Mutating a minibinder against a Bacillaceae Nudix hydrolase domain-containing protein

Target sequence: MYKYTICFIRKGDNILLLNRNKKPTMGMWNGVGGKIEDNETPYEGIIRETFEETGIELHSATYKGNVIFKVKDEPQDREGMYVFLVDLRDEVHIDTPVSTDEGILEWKSIDWILDGDNRGVVSNLQRYLPRVLKEENNLDHIFTYDNRNIIEYTTAVLTEDDTEKRYEKHLISQ

Starting binder: MTTLEFFRELLSAIENGRKGVSEEEFQRMSKRFWVLFDVLTQADGLDPDDEEDRETLEVMMKIYDKLMS

Folding the sequences together gives this model.
């Protein structure tokens, strides 16, 4: 059961990213999202967070799997976020940059986001985003940490049973 | 143990010179801290309108400053 969610909103070759104006995320570009509230699904949380952070009213989002943060040698100590992808229709126009209560919204090209010299995006994003943008769904992206260092990045396909438990566990614990 | 309770325990250990905390135990706490730090930053996991989350952020940043100084 994960407490967080993140959404990547794509239009063409661009992703809508938010550079948040609050600690600890201040100064780094990332997807929209946040903590899942009581009595909402991860999907409902993405709809709410996206509207709060961008003003965009989503009517659908594709579940892509999870990003998992794991402590080396502590297999039960896992944190994570549910990952969603949205493809906006071409006729949806949102001029950027835009200043919001949450920070600055800006369309960033996928090439810019994934550039190996880019230090303006959150650390794990460049590693997992390429797979998120493909037709692969239900994929866990597992980052193993030794203190501040990521020592391993692996992926695993979620089973149908695992997907139901992870997606629905937050609802059941209500 | 909530994230806040864990952060308070770690900050207390740092501020008292690690008295009563073995090196192994402190390293385990530090490893977990850094994972939680990344989770909370990458997931935007702290709501500034929630009192508990505001305190969690405050304690987290104190730990960060101590560990990075």
């Amino acid at each position: 059961m994960y407490k967080y969610t993140i959404c990547f909103i794509r239009k063409g070759d661009n992703i809508l990213l938010l550079n948040r104006n609050k600690k600890p995320t201040m100064g780094m570009w990332n997807g929209v999202g946040g903590k899942i509230e009581d009595n909402e699904t991860p999907y409902e949380g993405i709809i709410r967070e996206t509207f709060e952070e961008t003003g965009i009213e989503l009517h659908s989002a594709t579940y892509k799997g999870n990003v998992i943060f794991k402590v080396k040698d502590e297999p039960q100590d896992r944190e994570g976020m549910y990952v969603f992808l949205v493809d906006l229709r071409d006729e949806v126009h949102i001029d950027t940059p835009v200043s919001t209560d949450e920070g600055i919204l800006e369309w960033k090209s996928i090439d810019w986001i994934l550039d190996g010299d880019n230090r303006g995006v959150v650390s794990n994003l460049q590693r997992y985003l390429p797979r998120v943008l493909k037709e692969e769904n239900n994929l866990d992206h597992i980052f193993t940490y030794d203190n501040r260092n990521i020592i391993e990045y692996t992926t695993a396909v979620l089973t149908e049973d695992d997907t139901e438990k992870r997606y629905e566990k937050h609802l059941i614990s209500q | 143990m909530t994230t806040l309770e864990f952060f308070r325990e770690l900050l207390s250990a740092i501020e008292n010179g690690r008295k009563g905390v073995s090196e192994e135990e402190f390293q385990r706490m530090s490893k977990r801290f850094w994972v939680l730090f990344d989770v909370l930053t990458q997931a935007d996991g702290l709501d500034p309108d929630d009192e508990e989350d505001r305190e969690t952020l405050e304690v987290m940043m104190k730990i960060y400053d101590k560990l990075m100084s």

All structures and binding outcomes described here were predicted by computation, and none was measured in an experiment.

Design 1. Asp44→Leu ranked about level with the starting binder, which remained the reference. In the loop after helix 2, Asp44 had formed a salt bridge with target Arg20 but lay near the like charges of target Glu53 and Glu102. With leucine the pose shifted, and the side chain packed against target Tyr4, Phe69, Glu79 and Met81. The new packing may have been offset by losses, including contacts made by binder Trp34, Val35 and Leu36.

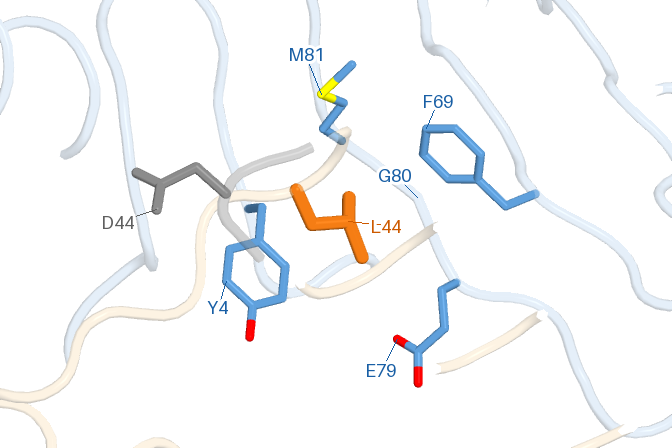
Asp44→Leu near target Tyr4, Phe69, Glu79 and Met81, with the old binder laid onto the new pose, the old side chain gray, the new one orange and target residues blue. These views use one predicted model apiece and draw its polar contacts as dashes; the text counts only contacts that most of the models share.

Design 2. Ala43→Pro ranked far lower. Alanine, at the end of helix 2, had rested against target Tyr4, whereas the mutant could not be placed on the target with confidence. Proline lacks an amide hydrogen and restricts the backbone, so it may have distorted this end of the helix.

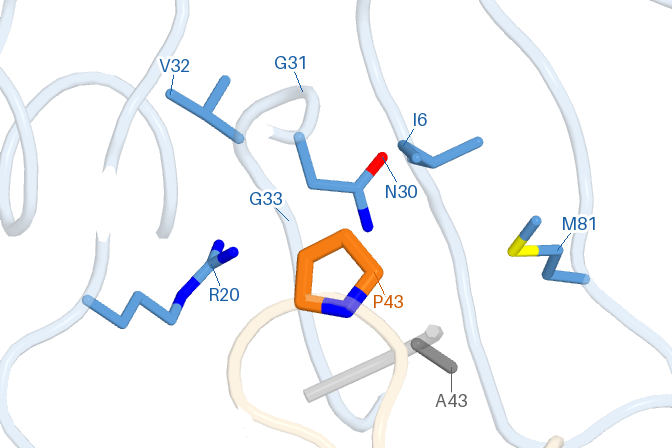
Ala43→Pro laid onto the earlier design's pose, near target Arg20, Asn30, Gly33 and Met81.

Design 3. Val39→Phe increased predicted affinity and became the reference. This helix 2 side chain kept its contacts with target Tyr4, Phe69 and Glu79 and now reached Gly80, suggesting that the larger hydrophobic group filled the site better. Nearby, binder Asp38 exchanged its hydrogen bond to target Tyr145 for a salt bridge with Arg148, while binder Phe37 and Thr41 gained packing against target Pro24 and Thr25, respectively.

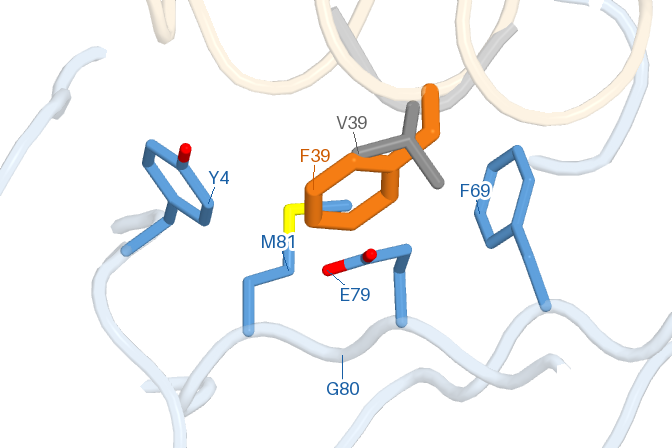
Val39→Phe among target Tyr4, Phe69, Glu79, Gly80 and Met81.

Design 4. Leu36→Val left the ranking essentially unchanged and was not kept. Leucine in helix 2 had packed against target Glu79, which the shorter valine only grazed. That contact apparently contributed little.

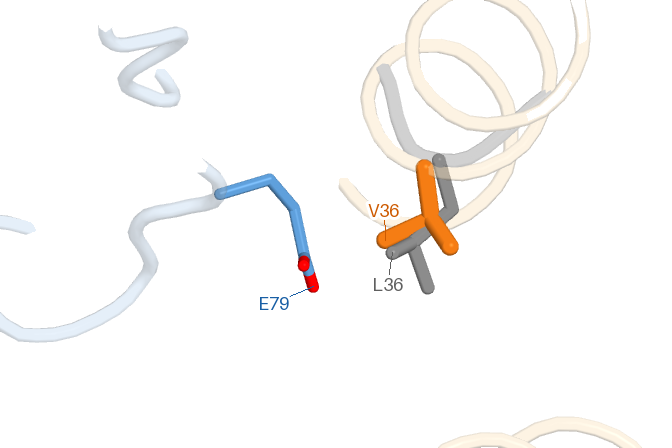
Leu36→Val beside target Glu79.

Design 5. With Asp38→Ser, predicted affinity decreased. Serine lay against target Phe69 and Tyr145 but could not replace the aspartate's salt bridge to Arg148. Losing that charge pair was a plausible cause, although binder Phe37 and Thr41 also lost packing on the target's Pro24–Thr25 loop.

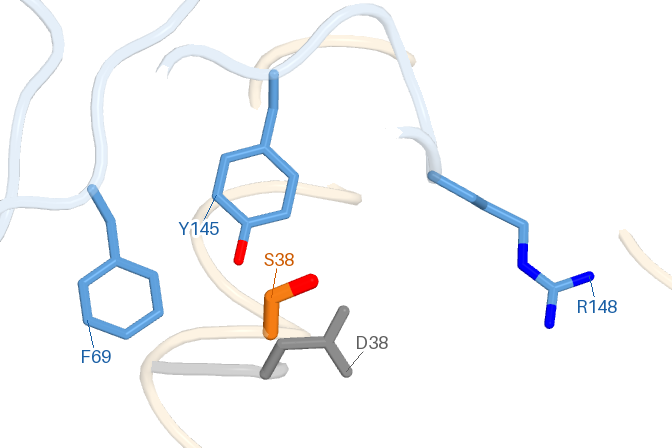
Asp38→Ser near target Phe69, Tyr145 and Arg148.

Design 6. Ala43→Val ranked below the reference. Valine kept the contact with target Tyr4 and added Met81, but binder Val35 came away from target Phe69. Like proline, valine is bulkier than alanine and less suited to a helix, so the position seemed to favor a small helix-forming residue.

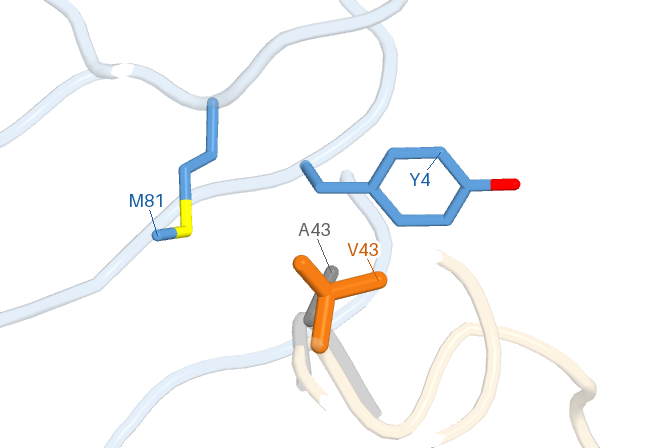
Ala43→Val beside target Tyr4 and Met81.

Design 7. Trp34→Phe lowered predicted affinity. From helix 2, tryptophan had covered both Asn147 and Arg148 in a target loop, while phenylalanine reached only Arg148. Binder Lys31 picked up a contact with Asn147, but this apparently did not make up for the broad indole ring.

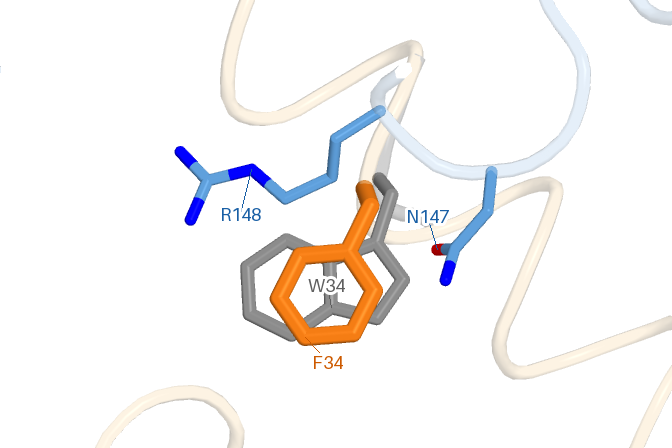
Trp34→Phe against target Asn147 and Arg148.

Design 8. The Asp44→Gly mutant ranked lower. In the reference, aspartate formed salt bridges with target Arg20 and Lys22; glycine merely brushed Arg20, Thr25 and Gly34. The repulsion from target Glu53 and Glu102 was gone, but unlike leucine, glycine offered no packing in place of the lost interactions. It may also have loosened the binder's loop.

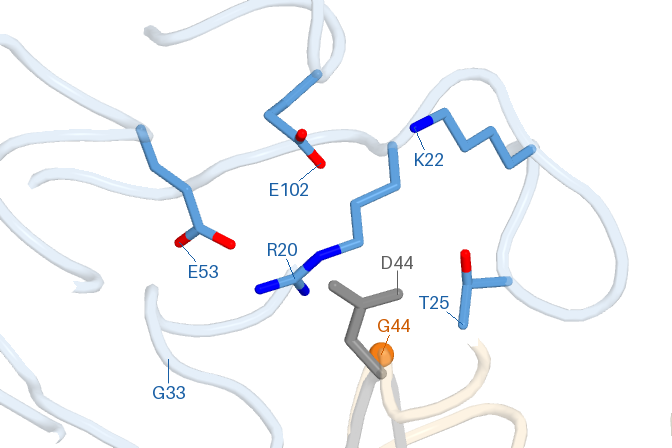
Asp44→Gly near target Arg20, Lys22, Thr25, Glu53 and Glu102.

Design 9. Asp44→Asn ranked higher and was carried forward, with Phe39, as the reference. Asparagine gave up the salt bridges but still packed against target Arg20, and it formed hydrogen bonds to target Glu53 and the backbone of Gly33. The neutral amide probably suited this mixed-charge site because it kept the shape of aspartate while turning a repelling glutamate into a partner.

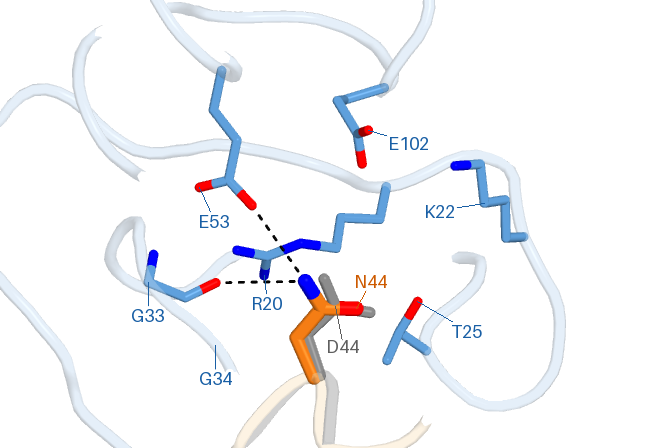
Asp44→Asn among target Arg20, Lys22, Gly33, Glu53 and Glu102.

Design 10. Leu57→Asp made little difference to predicted affinity, and the reference stood. Leucine in helix 3 had packed on target Pro24, whereas aspartate made only a glancing contact with Lys22. Binder Met60 lost its contact with Pro24 too, suggesting that this helix 3 packing was dispensable.

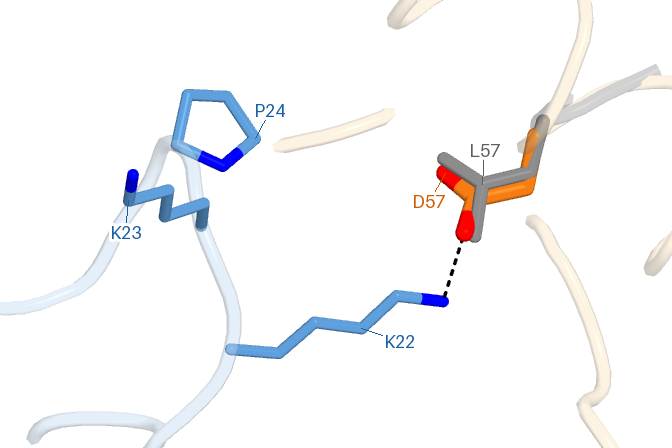
Leu57→Asp near target Lys22, Lys23 and Pro24.

Design 11. Predicted affinity fell with Leu40→Lys. A hydrogen bond to target Tyr4 replaced the packing of this helix 2 leucine against the same residue, and binder Val35 and Leu36 lost their contacts with target Phe69 and Glu79, respectively. A flexible, charged side chain seemed a poor substitute for nonpolar contact with the tyrosine ring.

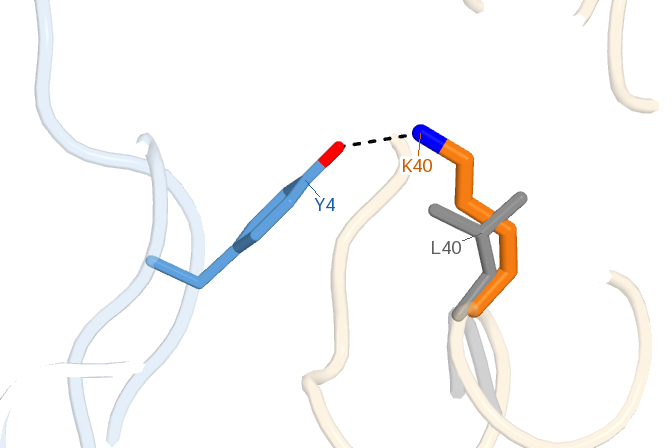
Leu40→Lys beside target Tyr4.

Design 12. Phe39→Glu ranked far below the reference. Phenylalanine had been nestled among target Tyr4, Phe69, Glu79, Gly80 and Met81, and with glutamate the prediction gave no reliable binding arrangement. A carboxylate would probably be costly to bury in this largely nonpolar site, especially beside Glu79.

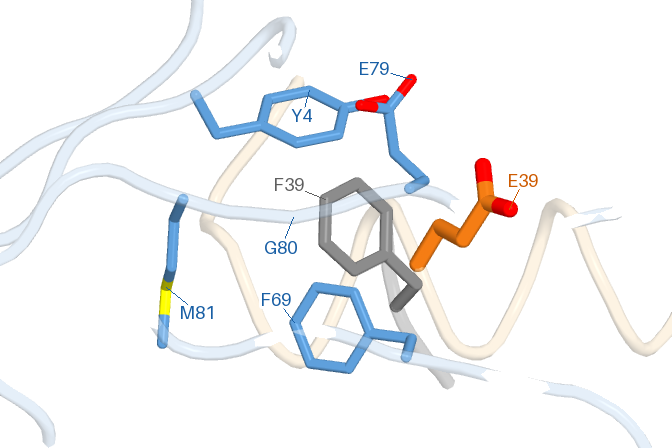
Phe39→Glu with target Tyr4, Phe69, Glu79, Gly80 and Met81.

Design 13. Ser30→Val ranked on a par with the reference and was not adopted. Both side chains made only marginal contact with target Asn147 from helix 2, so the added hydrophobic surface had little to pack against.

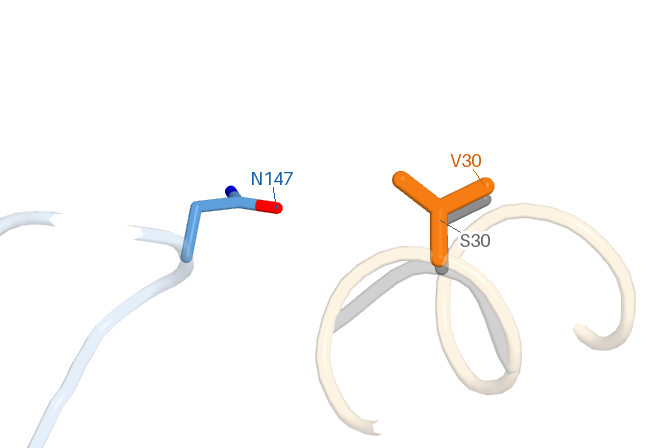
Ser30→Val near target Asn147.

Design 14. Arg8→Glu had no appreciable effect on predicted affinity, so arginine stayed. Neither residue at this helix 1 position made a persistent contact with the target, which likely explained why reversing the charge was tolerated.

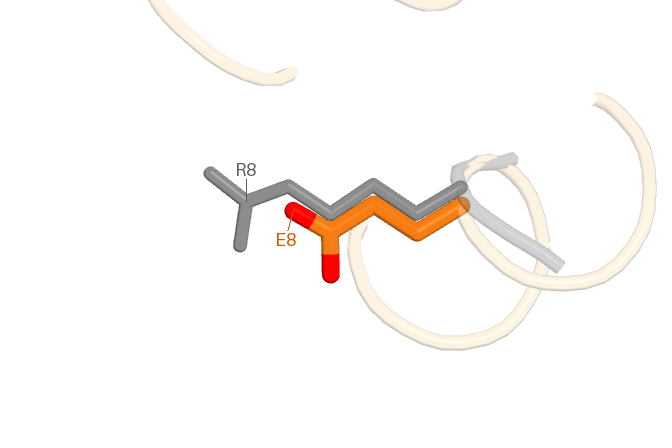
Arg8→Glu, with no target residue close enough to be drawn.

Design 15. Phe39→Gln sharply decreased predicted affinity. Glutamine still touched target Tyr4, Phe69 and Glu79 but no longer reached Gly80 or Met81, and binder Asp38 switched from target Arg148 to Tyr145. Since a neutral amide also fared badly, the problem with glutamate was probably polarity as well as charge.

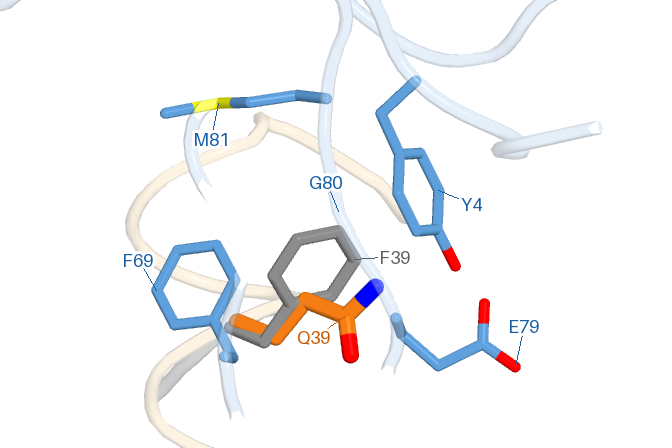
Phe39→Gln among target Tyr4, Phe69, Glu79, Gly80 and Met81.

Design 16. Asp50→Arg ranked about the same, leaving the reference in place. Aspartate, in the loop before helix 3, had scarcely contacted target Lys35. Arginine formed a salt bridge with target Glu37 but also approached the positive charge of target Arg48, and the two effects may have cancelled.

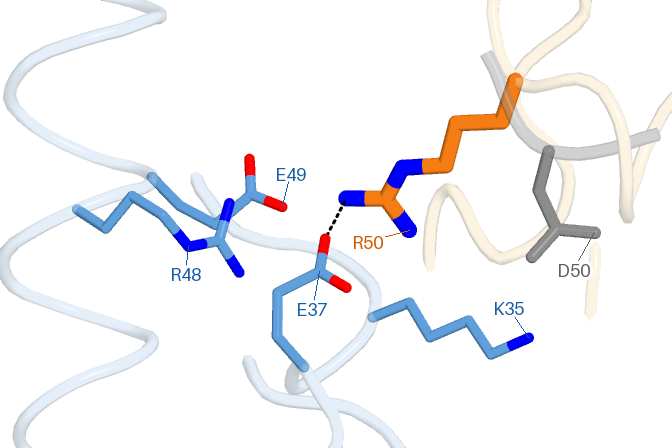
Asp50→Arg near target Lys35, Glu37, Arg48 and Glu49.

Design 17. Predicted affinity held roughly steady with Phe39→Leu, and phenylalanine was retained. Leucine kept the contacts with target Tyr4, Phe69, Glu79 and Gly80, missing only Met81. Binder Asp38 again moved from target Arg148 to Tyr145, so that switch alone was unlikely to explain the glutamine result. The site appeared to need a hydrophobic side chain larger than valine, though not necessarily an aromatic one.

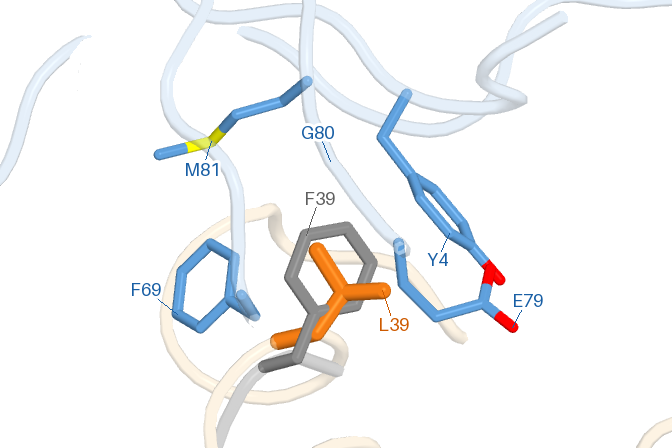
Phe39→Leu among target Tyr4, Phe69, Glu79, Gly80 and Met81.

Design 18. Leu40→Trp ranked lower. Where leucine had packed against target Tyr4, tryptophan only skimmed Tyr4, Pro24 and Thr25, and binder Thr41 lost its contact with Thr25. The large ring apparently could not settle into the space, so both replacements tried here gave up leucine's packing.

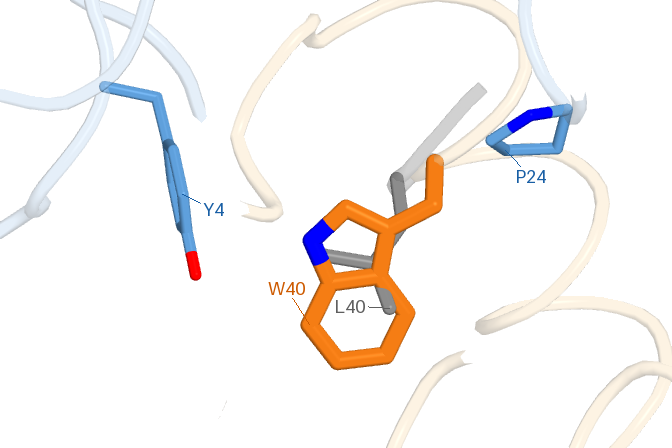
Leu40→Trp near target Tyr4 and Pro24.

The best binder overall was design 9, carrying Val39→Phe/Asp44→Asn. It ranked above the starting binder, and its interface was predicted with confidence.

Final sequence: MTTLEFFRELLSAIENGRKGVSEEEFQRMSKRFWVLFDFLTQANGLDPDDEEDRETLEVMMKIYDKLMS

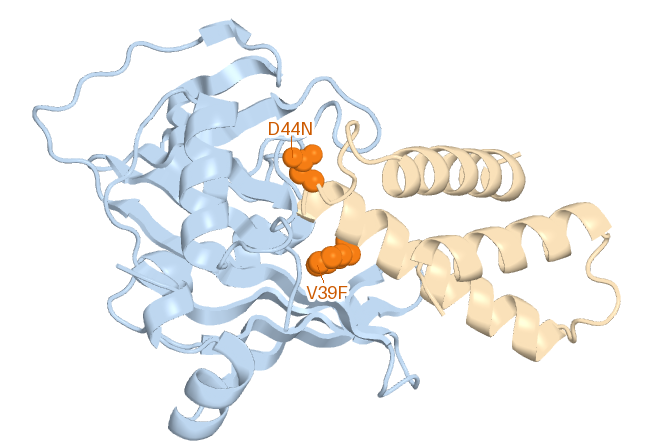
The final complex, with the target pale blue, the binder pale orange and the mutated side chains Phe39 and Asn44 as orange spheres.

Against this target, the predictions favored an interface carried by helix 2 and the loop after it. Binder position 39 needed a sizeable hydrophobic residue, phenylalanine or leucine, in the site formed by target Tyr4, Phe69, Glu79 and Gly80. Beside target Tyr4, leucine was preferred at position 40 and alanine at 43. At position 44, asparagine did best, hydrogen bonding to target Gly33 and Glu53. Further back along the helix, the predictions favored tryptophan at 34 over target Asn147 and Arg148, and aspartate at 38 within reach of target Arg148 or Tyr145. Binder Val35 and Gln42 also made several contacts but were never mutated.

The changes to avoid, by these predictions, were above all polar or acidic residues at 39 and proline at 43, followed by valine at 43, lysine or tryptophan at 40, glycine at 44, serine at 38 and a smaller ring at 34. Binder positions 8, 30, 36, 50 and 57 each tolerated the one mutation tried, without a gain in predicted affinity.